Student: The target is a zinc ribbon domain-containing protein from a Candidatus Woesearchaeota archaeon.

Target sequence: MRVEYKQKCVRCKKNFVIVTRNTPYPTCHECQKGQMEKEITDPEMKKFFDIPEKFYTENQFLRNIKISYARYGQLTEKQRSAFEKTVIKMKEAKE

Starting minibinder: GKRRISRRARFYAEDTFSIIIGLLDNDEADDDEIYDIWEQAAKALGVDPDEAKGYLEEMIEALKRIFEEEDEEALERLREIFRKFLEFIANQ

Modelled complex:
Amino acid sequence: MRVEYKQKCVRCKKNFVIVTRNTPYPTCHECQKGQMEKEITDPEMKKFFDIPEKFYTENQFLRNIKISYARYGQLTEKQRSAFEKTVIKMKEAKE
Amino acid sequence: GKRRISRRARFYAEDTFSIIIGLLDNDEADDDEIYDIWEQAAKALGVDPDEAKGYLEEMIEALKRIFEEEDEEALERLREIFRKFLEFIANQ
Repeated sequence: MRVEYKQKCVRCKKNFVIVTRNTPYPTCHECQKGQMEKEITDPEMKKFFDIPEKFYTENQFLRNIKISYARYGQLTEKQRSAFEKTVIKMKEAKE
Repeated sequence: GKRRISRRARFYAEDTFSIIIGLLDNDEADDDEIYDIWEQAAKALGVDPDEAKGYLEEMIEALKRIFEEEDEEALERLREIFRKFLEFIANQ
């Protein structure tokens, strides 16, 4: 697993984004939160995205998958798997 | 350029590419999914998906060099390609 470090958000140039490699467009939670505020009505997907808010604050990939769902109304199997694996890694890293 | 593209359209394009970057970085998508995401974004932005595909191909090539070789020139090249894509959007 790569070492975590911070890059400055390209939109606000104030907040930092945790990354494991040089990311071209690091974007912080505050700059993306408006795109994630759409209420999720599907009970299965509501549960799927029901993870600690801190994980969304710290991880742009999790935010991007939630935004993708908001746009298209569904996720592919690979997108679901990537999200779940990331959440597991973050839960384990908290220890 | 920048005055013709809305902030909403620019951020939409950025977030779309960020989704693609994340899927590639996690090795959790095949090429068809990546190009489908980009094609849908091109349609939403009102641009020709076939022309948009060319921009994505170049950006993915640069991205691979960034991830595999930490190539600072590739990062600058990617940013230039994306800027040209934004200009392409603005001129539609």

Tutor: Every structure and effect on binding here is a model's prediction, with nothing measured.

Student: In the binder, D15 forms a salt bridge with target R11 and hydrogen bonds with Q32 and Q35, I19 rests on target N64 and S68, and N26 grazes target F61 and T86. Is it true that D15->S/I19->M/N26->V would leave binding unaffected?

Tutor: Yes, predicted binding is essentially unaffected, so the parent sequence, our best so far, stays. The binder docks differently, however: S15 meets target Q79, M19 meets target F61, K78 and Q79, and V26 has no steady partner. The new placement may offset the lost salt bridge.

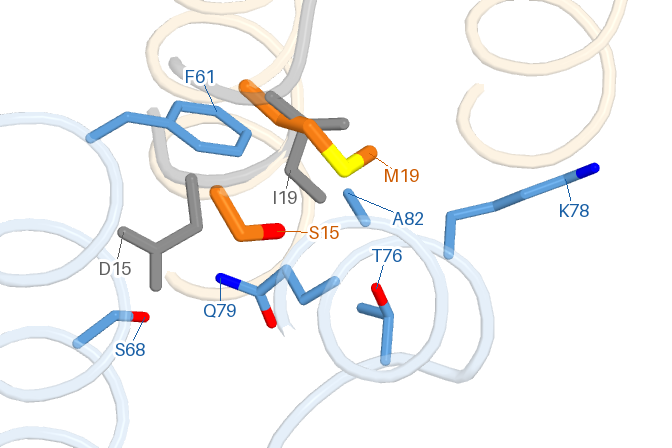
I19->M and D15->S near target F61, K78 and Q79, with the old binder overlaid on the new pose, old side chains gray, new ones orange and target residues blue. Only one of the repeated predictions is pictured each time, with dashes for its possible hydrogen bonds; the text goes by what most predictions agree on, which may be fewer bonds.

Student: Binder G22, in helix 1, only brushes target F61. Does G22->P strengthen binding?

Tutor: No, predicted binding gets far weaker, and the binder cannot be placed reliably. Proline restricts the backbone and lacks an amide hydrogen, which may disturb this helix in this sequence.

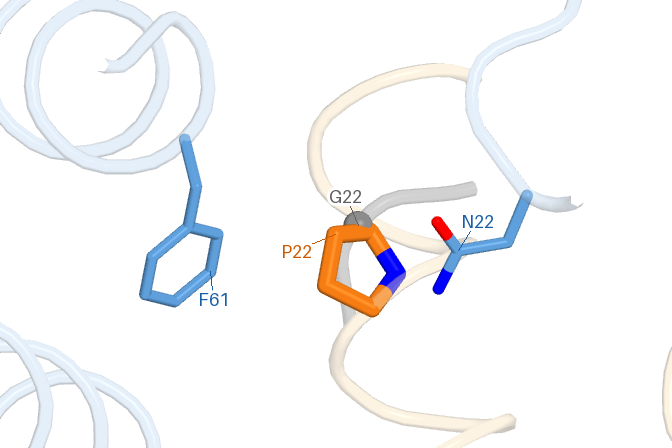
G22->P beside target N22 and F61.

Student: Binder L23 lies against target F61 and Q79, D25 pairs with target R2 and R21, and D30 with target K78. After L23->Y/D25->Q/D30->Y, does binding go down?

Tutor: Yes, it goes down in the model. Y23 hydrogen-bonds to target Q79 and Q25 to the target's N22 backbone, while Y30 hardly reaches target K78. Removing acids that face positive residues plausibly costs more than these bonds return.

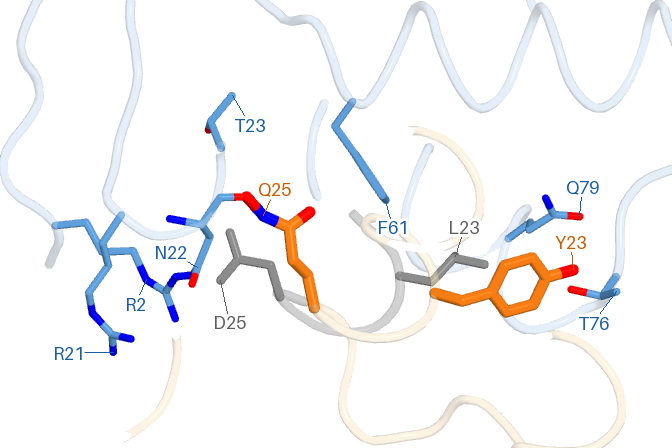
L23->Y and D25->Q among target R21, N22, F61 and Q79.

Student: What is your best estimate for D30->S/A62->L/L78->A? Binder D30 pairs with target K78 from a loop, A62 has no steady target contact, and L78 in helix 4 covers target P24 and Y25.

Tutor: It weakens binding, by this estimate. Neither S30 nor L62 holds the target, and A78 just skims target P24. Although binder R79 now reaches that proline, losing a salt bridge and hydrophobic cover probably matters more.

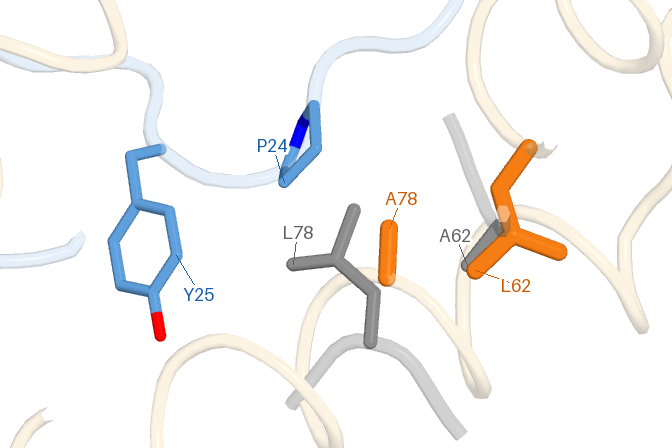
L78->A and A62->L, with target P24 and Y25.

Student: Binder D15 pairs with target R11, S18 grazes target Y25, Q60 and N64, and E33 lies on target T76 and K78. Would D15->E/S18->T/E33->L leave binding unaffected?

Tutor: No, predicted binding drops sharply. No dependable complex emerges, so contacts cannot tell us which substitution is responsible.

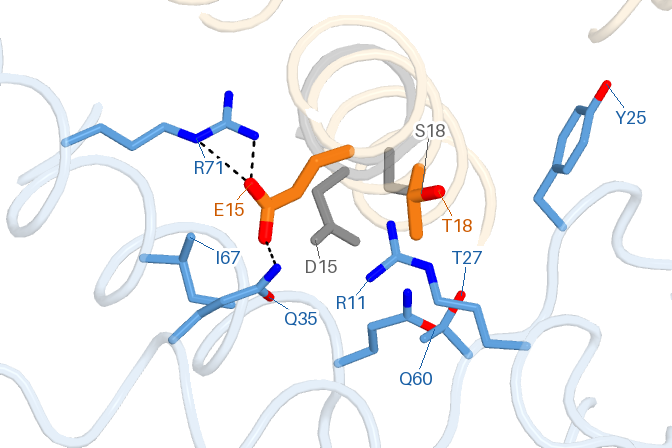
D15->E and S18->T near target R11, Y25, Q35 and R71.

Student: Binder E14 pairs with target R11 and touches Y25, while F67 in helix 3 leans on target R21. Does E14->D/F67->Q strengthen the hold?

Tutor: No, modelled binding gets weaker. Both new residues keep those partners, but backbone hydrogen bonds from binder F11 and Y12 to target R11 and R71 disappear as other contacts form. The shorter acid may shift helix 1, though its effect is not isolated.

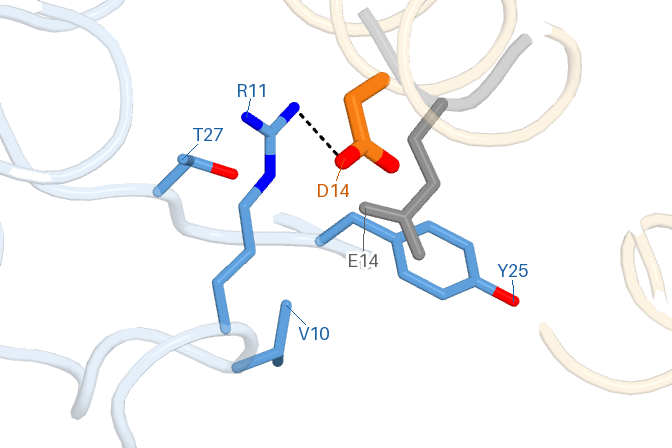
E14->D beside target R11 and Y25.

Student: Binder D15 engages target R11, Q32 and Q35, I21 touches target P24, and E28 meets target A82 and pairs with K85. Does binding fall after D15->E/I21->L/E28->Q?

Tutor: Yes, it is predicted to fall steeply. Yet E15 pairs with target R11 and R71, L21 retains target P24, and Q28 hydrogen-bonds to target S81. Losing the target K85 salt bridge and binder L23's contact with target F61 may contribute, but the contacts hardly explain so large a drop.

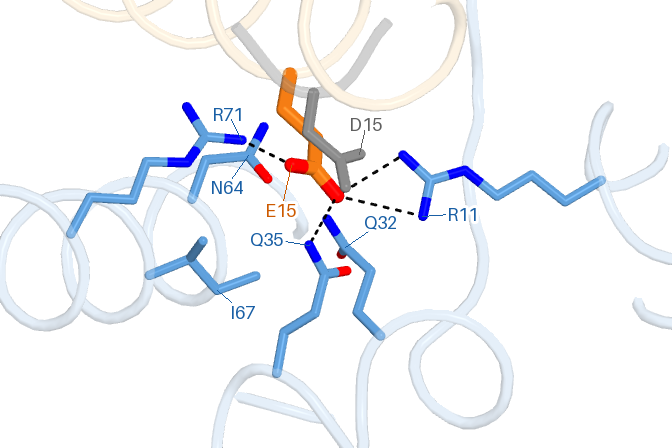
D15->E among target R11, Q35 and R71.

Student: Binder I66 grazes target N22, while D30 holds target K78 and L78 covers target P24 and Y25. Would you estimate that D30->S/I66->L/L78->A strengthens, weakens or preserves binding?

Tutor: Weakens, by this estimate. L66 settles against target N22, but S30 scarcely reaches target K78, A78 loses contact, and binder D25 and F67 release target R21. Both designs containing D30->S/L78->A suffer, suggesting that at least one of those substitutions is costly.

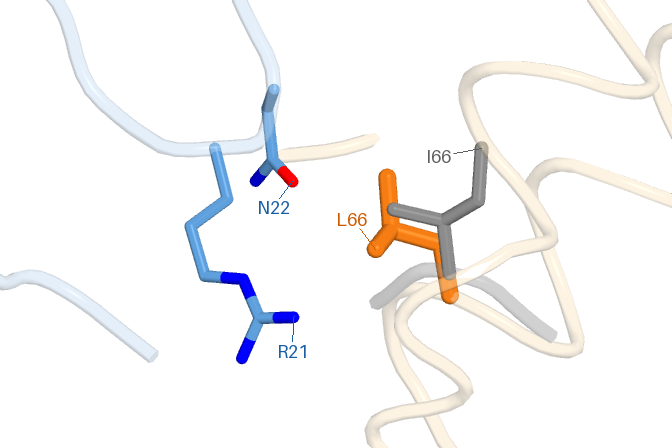
I66->L near target R21 and N22, with the old binder overlaid on the new pose.

Student: Binder L23 sits against target F61 and Q79, and F67 against target R21. Is it true that L23->V/F67->H would leave binding unchanged?

Tutor: No, computed binding drops greatly. V23 only brushes its former partners, and H67 merely grazes target R2. Both side chains are smaller, which probably loosens packing at separate parts of the interface.

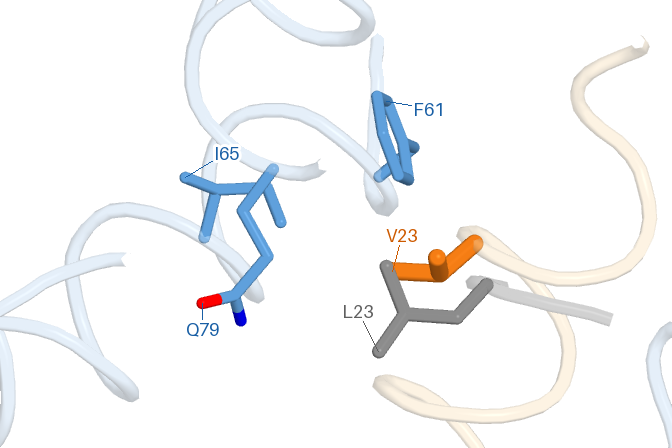
L23->V facing target F61, I65 and Q79.

Student: Binder F11 and Y12 contact target R11 and R71 respectively, including backbone hydrogen bonds, and I66 skims target N22. Does F11->Y/Y12->E/I66->Y strengthen binding?

Tutor: Yes, it strengthens predicted binding, and this design becomes the parent sequence. Y11 stays on target R11, E12 lies against target R71 and hydrogen-bonds to Y72, and Y66 reaches target R21. Binder D15 also gains a salt bridge to target R71. An acid and an aromatic ring could both suit these arginines, but no substitution can be credited alone.

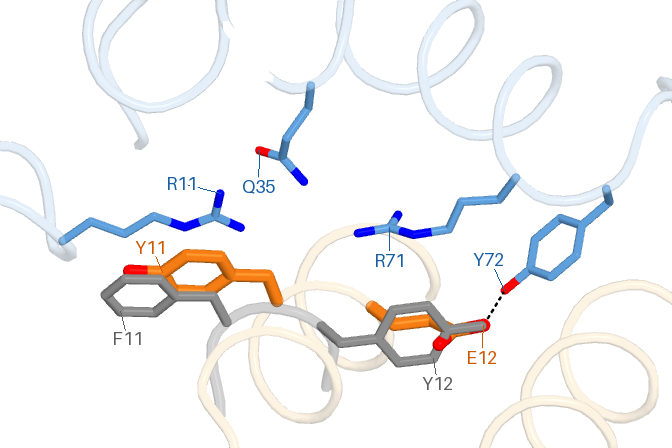
Y12->E and F11->Y beside target R11, R71 and Y72.

Student: Binder G22 still just brushes target F61. Does binding go down after G22->P in this parent sequence?

Tutor: No, it stays level in the model, and glycine is retained. P22 fits against target N22 and F61, while binder L23 loses target Q79 and binder L78 loses target P24. Proline's earlier penalty apparently depends on the surrounding sequence.

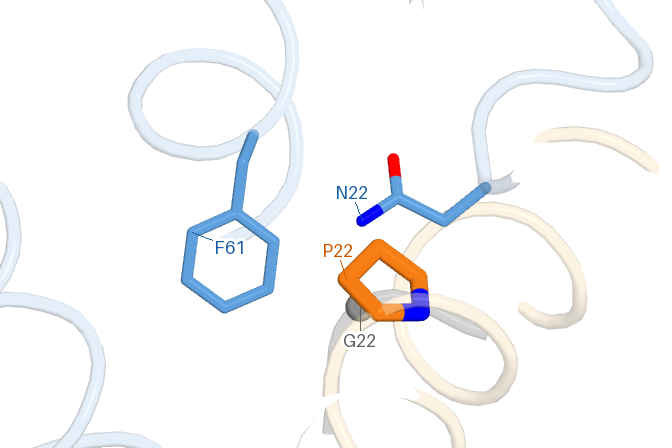
G22->P with target N22 and F61.

Student: Binder N26 hardly reaches target K85 and K89, and A44 in helix 2 grazes target Y72. What is your estimate for N26->M/A44->H?

Tutor: It strengthens binding, by this estimate, and both substitutions join the parent sequence. M26 lies against target F61 and A82, and H44 against target Y72. A flexible hydrophobic chain and a ring seem to fill underused space, though their shares are unknown.

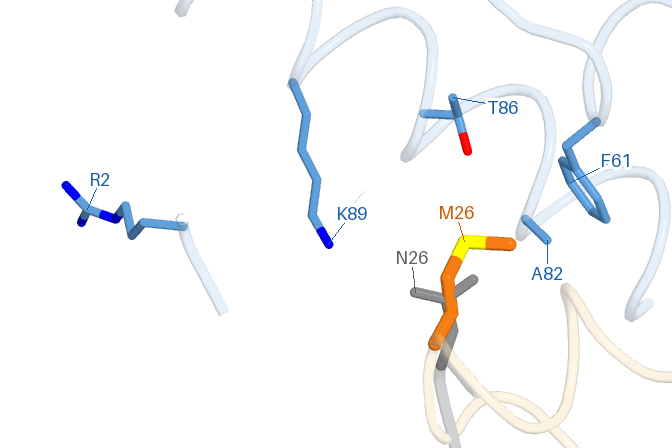
N26->M near target F61, A82 and K89.

Student: Binder D15 now pairs with target R11 and R71, L23 touches target F61, and D30 skims target K78. Would D15->F/L23->E/D30->E leave binding unaffected?

Tutor: No, expected binding falls sharply, with no reliable docking arrangement. Removing the acid between two arginines while putting charge against a phenylalanine is a plausible cause.

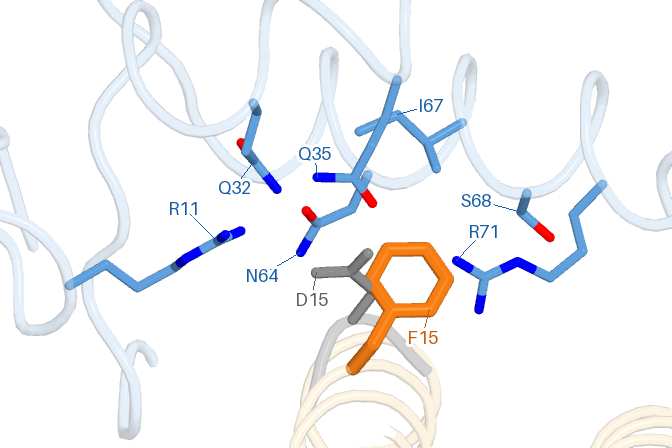
D15->F among target R11, Q35 and R71.

Student: Binder E33, in helix 2, hydrogen-bonds to target T76 and the K78 backbone. Does E33->D tighten the hold?

Tutor: No, predicted binding stays roughly where it was, and the parent sequence stands. D33 touches target K78 without either hydrogen bond, suggesting that those bonds add little.

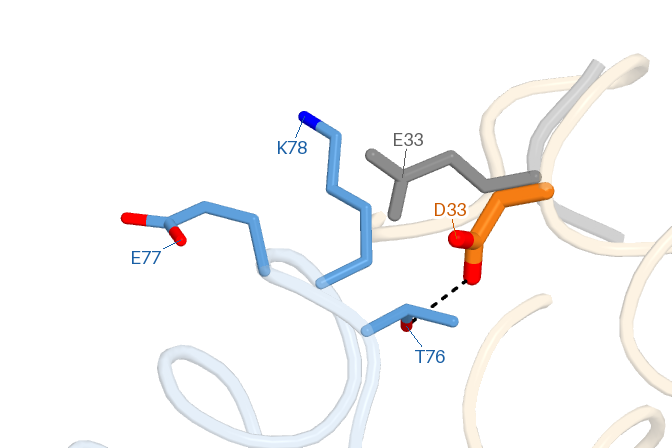
E33->D beside target T76, E77 and K78.

Student: Binder D15 bridges target R11 and R71, while Q40 touches target Y72 and hydrogen-bonds to Q74. Does binding decline after D15->L/Q40->E?

Tutor: Yes, it declines in the prediction. L15 rests on target N64, I67 and S68, and E40 keeps only target Y72. Binder E12 now pairs with target R71, but that apparently cannot replace the lost polar interactions.

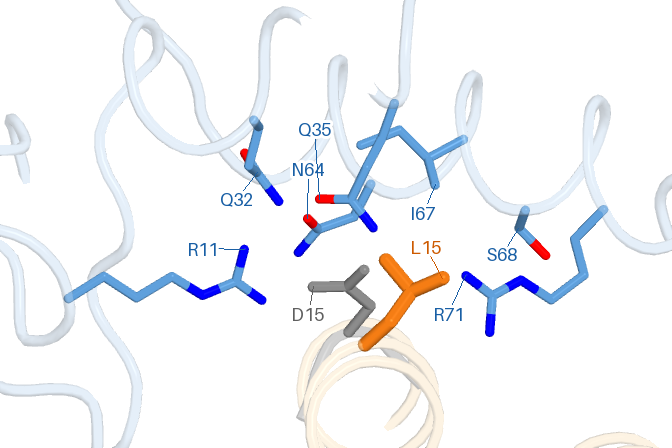
D15->L near target R11, N64, I67, S68 and R71.

Student: Binder S18 lightly touches target Y25, Q60 and N64. Do you expect S18->G to strengthen, weaken or preserve binding?

Tutor: It preserves binding, by this estimate, and is not carried forward. G18 only grazes target F61 and N64, so the serine hydroxyl seems dispensable.

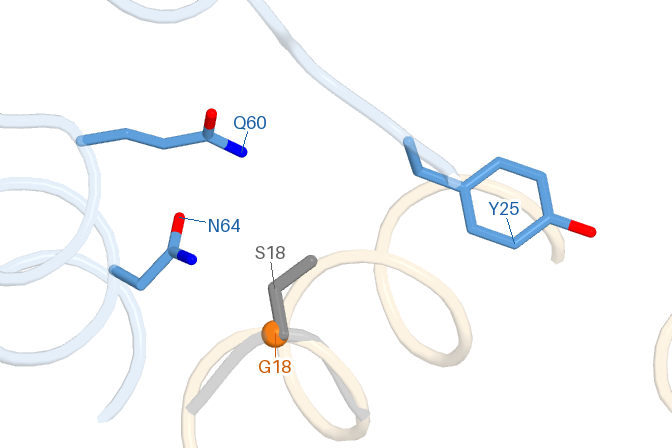
S18->G near target Y25, Q60 and N64.

Student: Binder F17, in helix 1, rests on target Y25. Is it true that F17->L would make no difference?

Tutor: No, predicted binding rises, making this the parent sequence. L17 keeps target Y25, and binder R79 gains contact with target P24. The smaller hydrophobic side chain may let helix 4 settle closer.

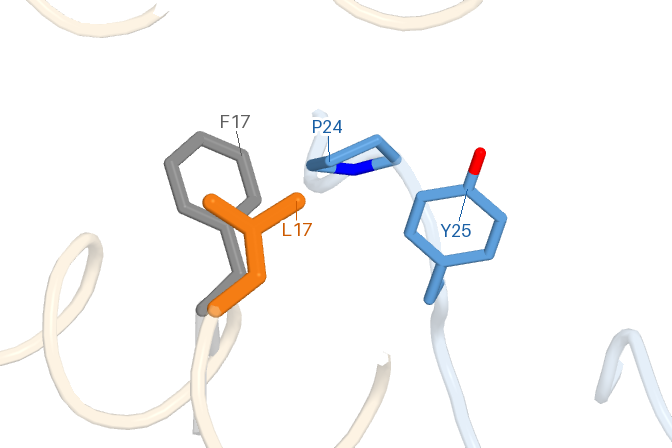
F17->L beside target P24 and Y25.

Student: Binder E12 contacts target R71 and Y72, and L17 sits on target Y25. Does E12->Q/L17->F strengthen binding?

Tutor: No, modelled binding gets much weaker. Q12 still hydrogen-bonds to target Y72 and F17 touches target Y25, but binder I37, Q40 and Y66 lose contacts with target T76, Q74 and R21 respectively. Restoring phenylalanine undoes the previous gain, and removing charge near target R71 may add to the cost.

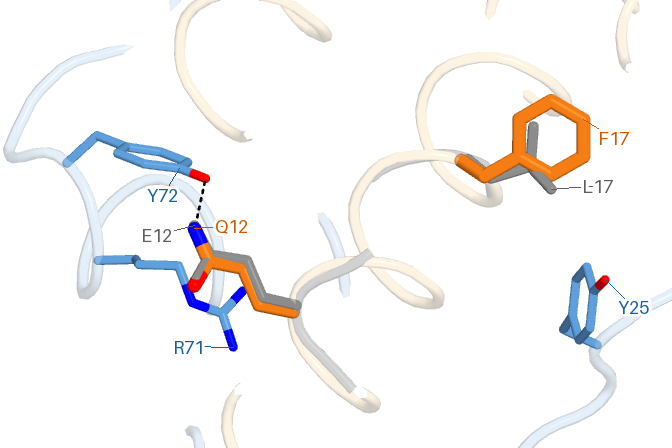
E12->Q and L17->F with target Y25, R71 and Y72.

Student: Which design is best overall?

Tutor: The one carrying F11->Y/Y12->E/F17->L/N26->M/A44->H/I66->Y. It is predicted to bind far better than the start, with a confidently modelled interface.

Its sequence: GKRRISRRARYEAEDTLSIIIGLLDMDEADDDEIYDIWEQAAKHLGVDPDEAKGYLEEMIEALKRYFEEEDEEALERLREIFRKFLEFIANQ

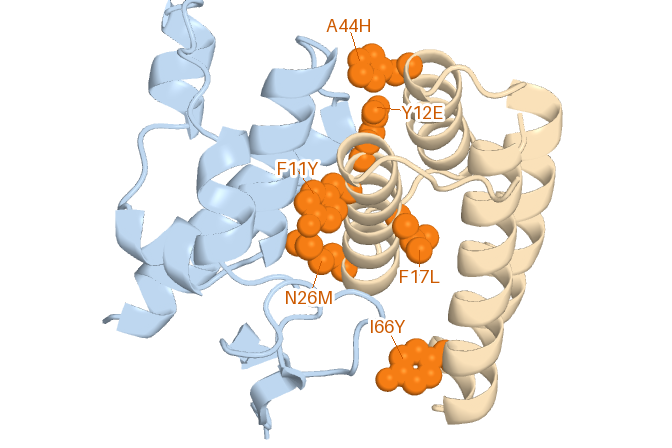
The final complex, with the target pale blue, the binder pale orange and side chains that differ from the start as orange spheres.

Student: What does this target want from a binder?

Tutor: The predictions favor acids facing its positive residues: binder E12, E14 and D15 around target R11 and R71, binder D25 at target R21, and binder E28 and D30 near target K85 and K78. They also favor hydrophobic packing, with binder L23 and M26 on target F61, and binder L17, I21, L78 and F82 over target P24 and Y25. Rings complete the interface, with binder Y66 and F67 on target R21 and binder H44 on target Y72. Among the gains, only leucine over phenylalanine at binder position 17 is isolated.

The predictions generally disfavor designs that replace binder D15, even with glutamate; serine breaks even only in a design that docks differently. Designs that replace binder L23 or F67, or combine D30->S with L78->A, also fare worse, though all involve several substitutions. Binder positions 18 and 33 tolerate shorter side chains, while proline at 22 is a risk that depends on the parent sequence.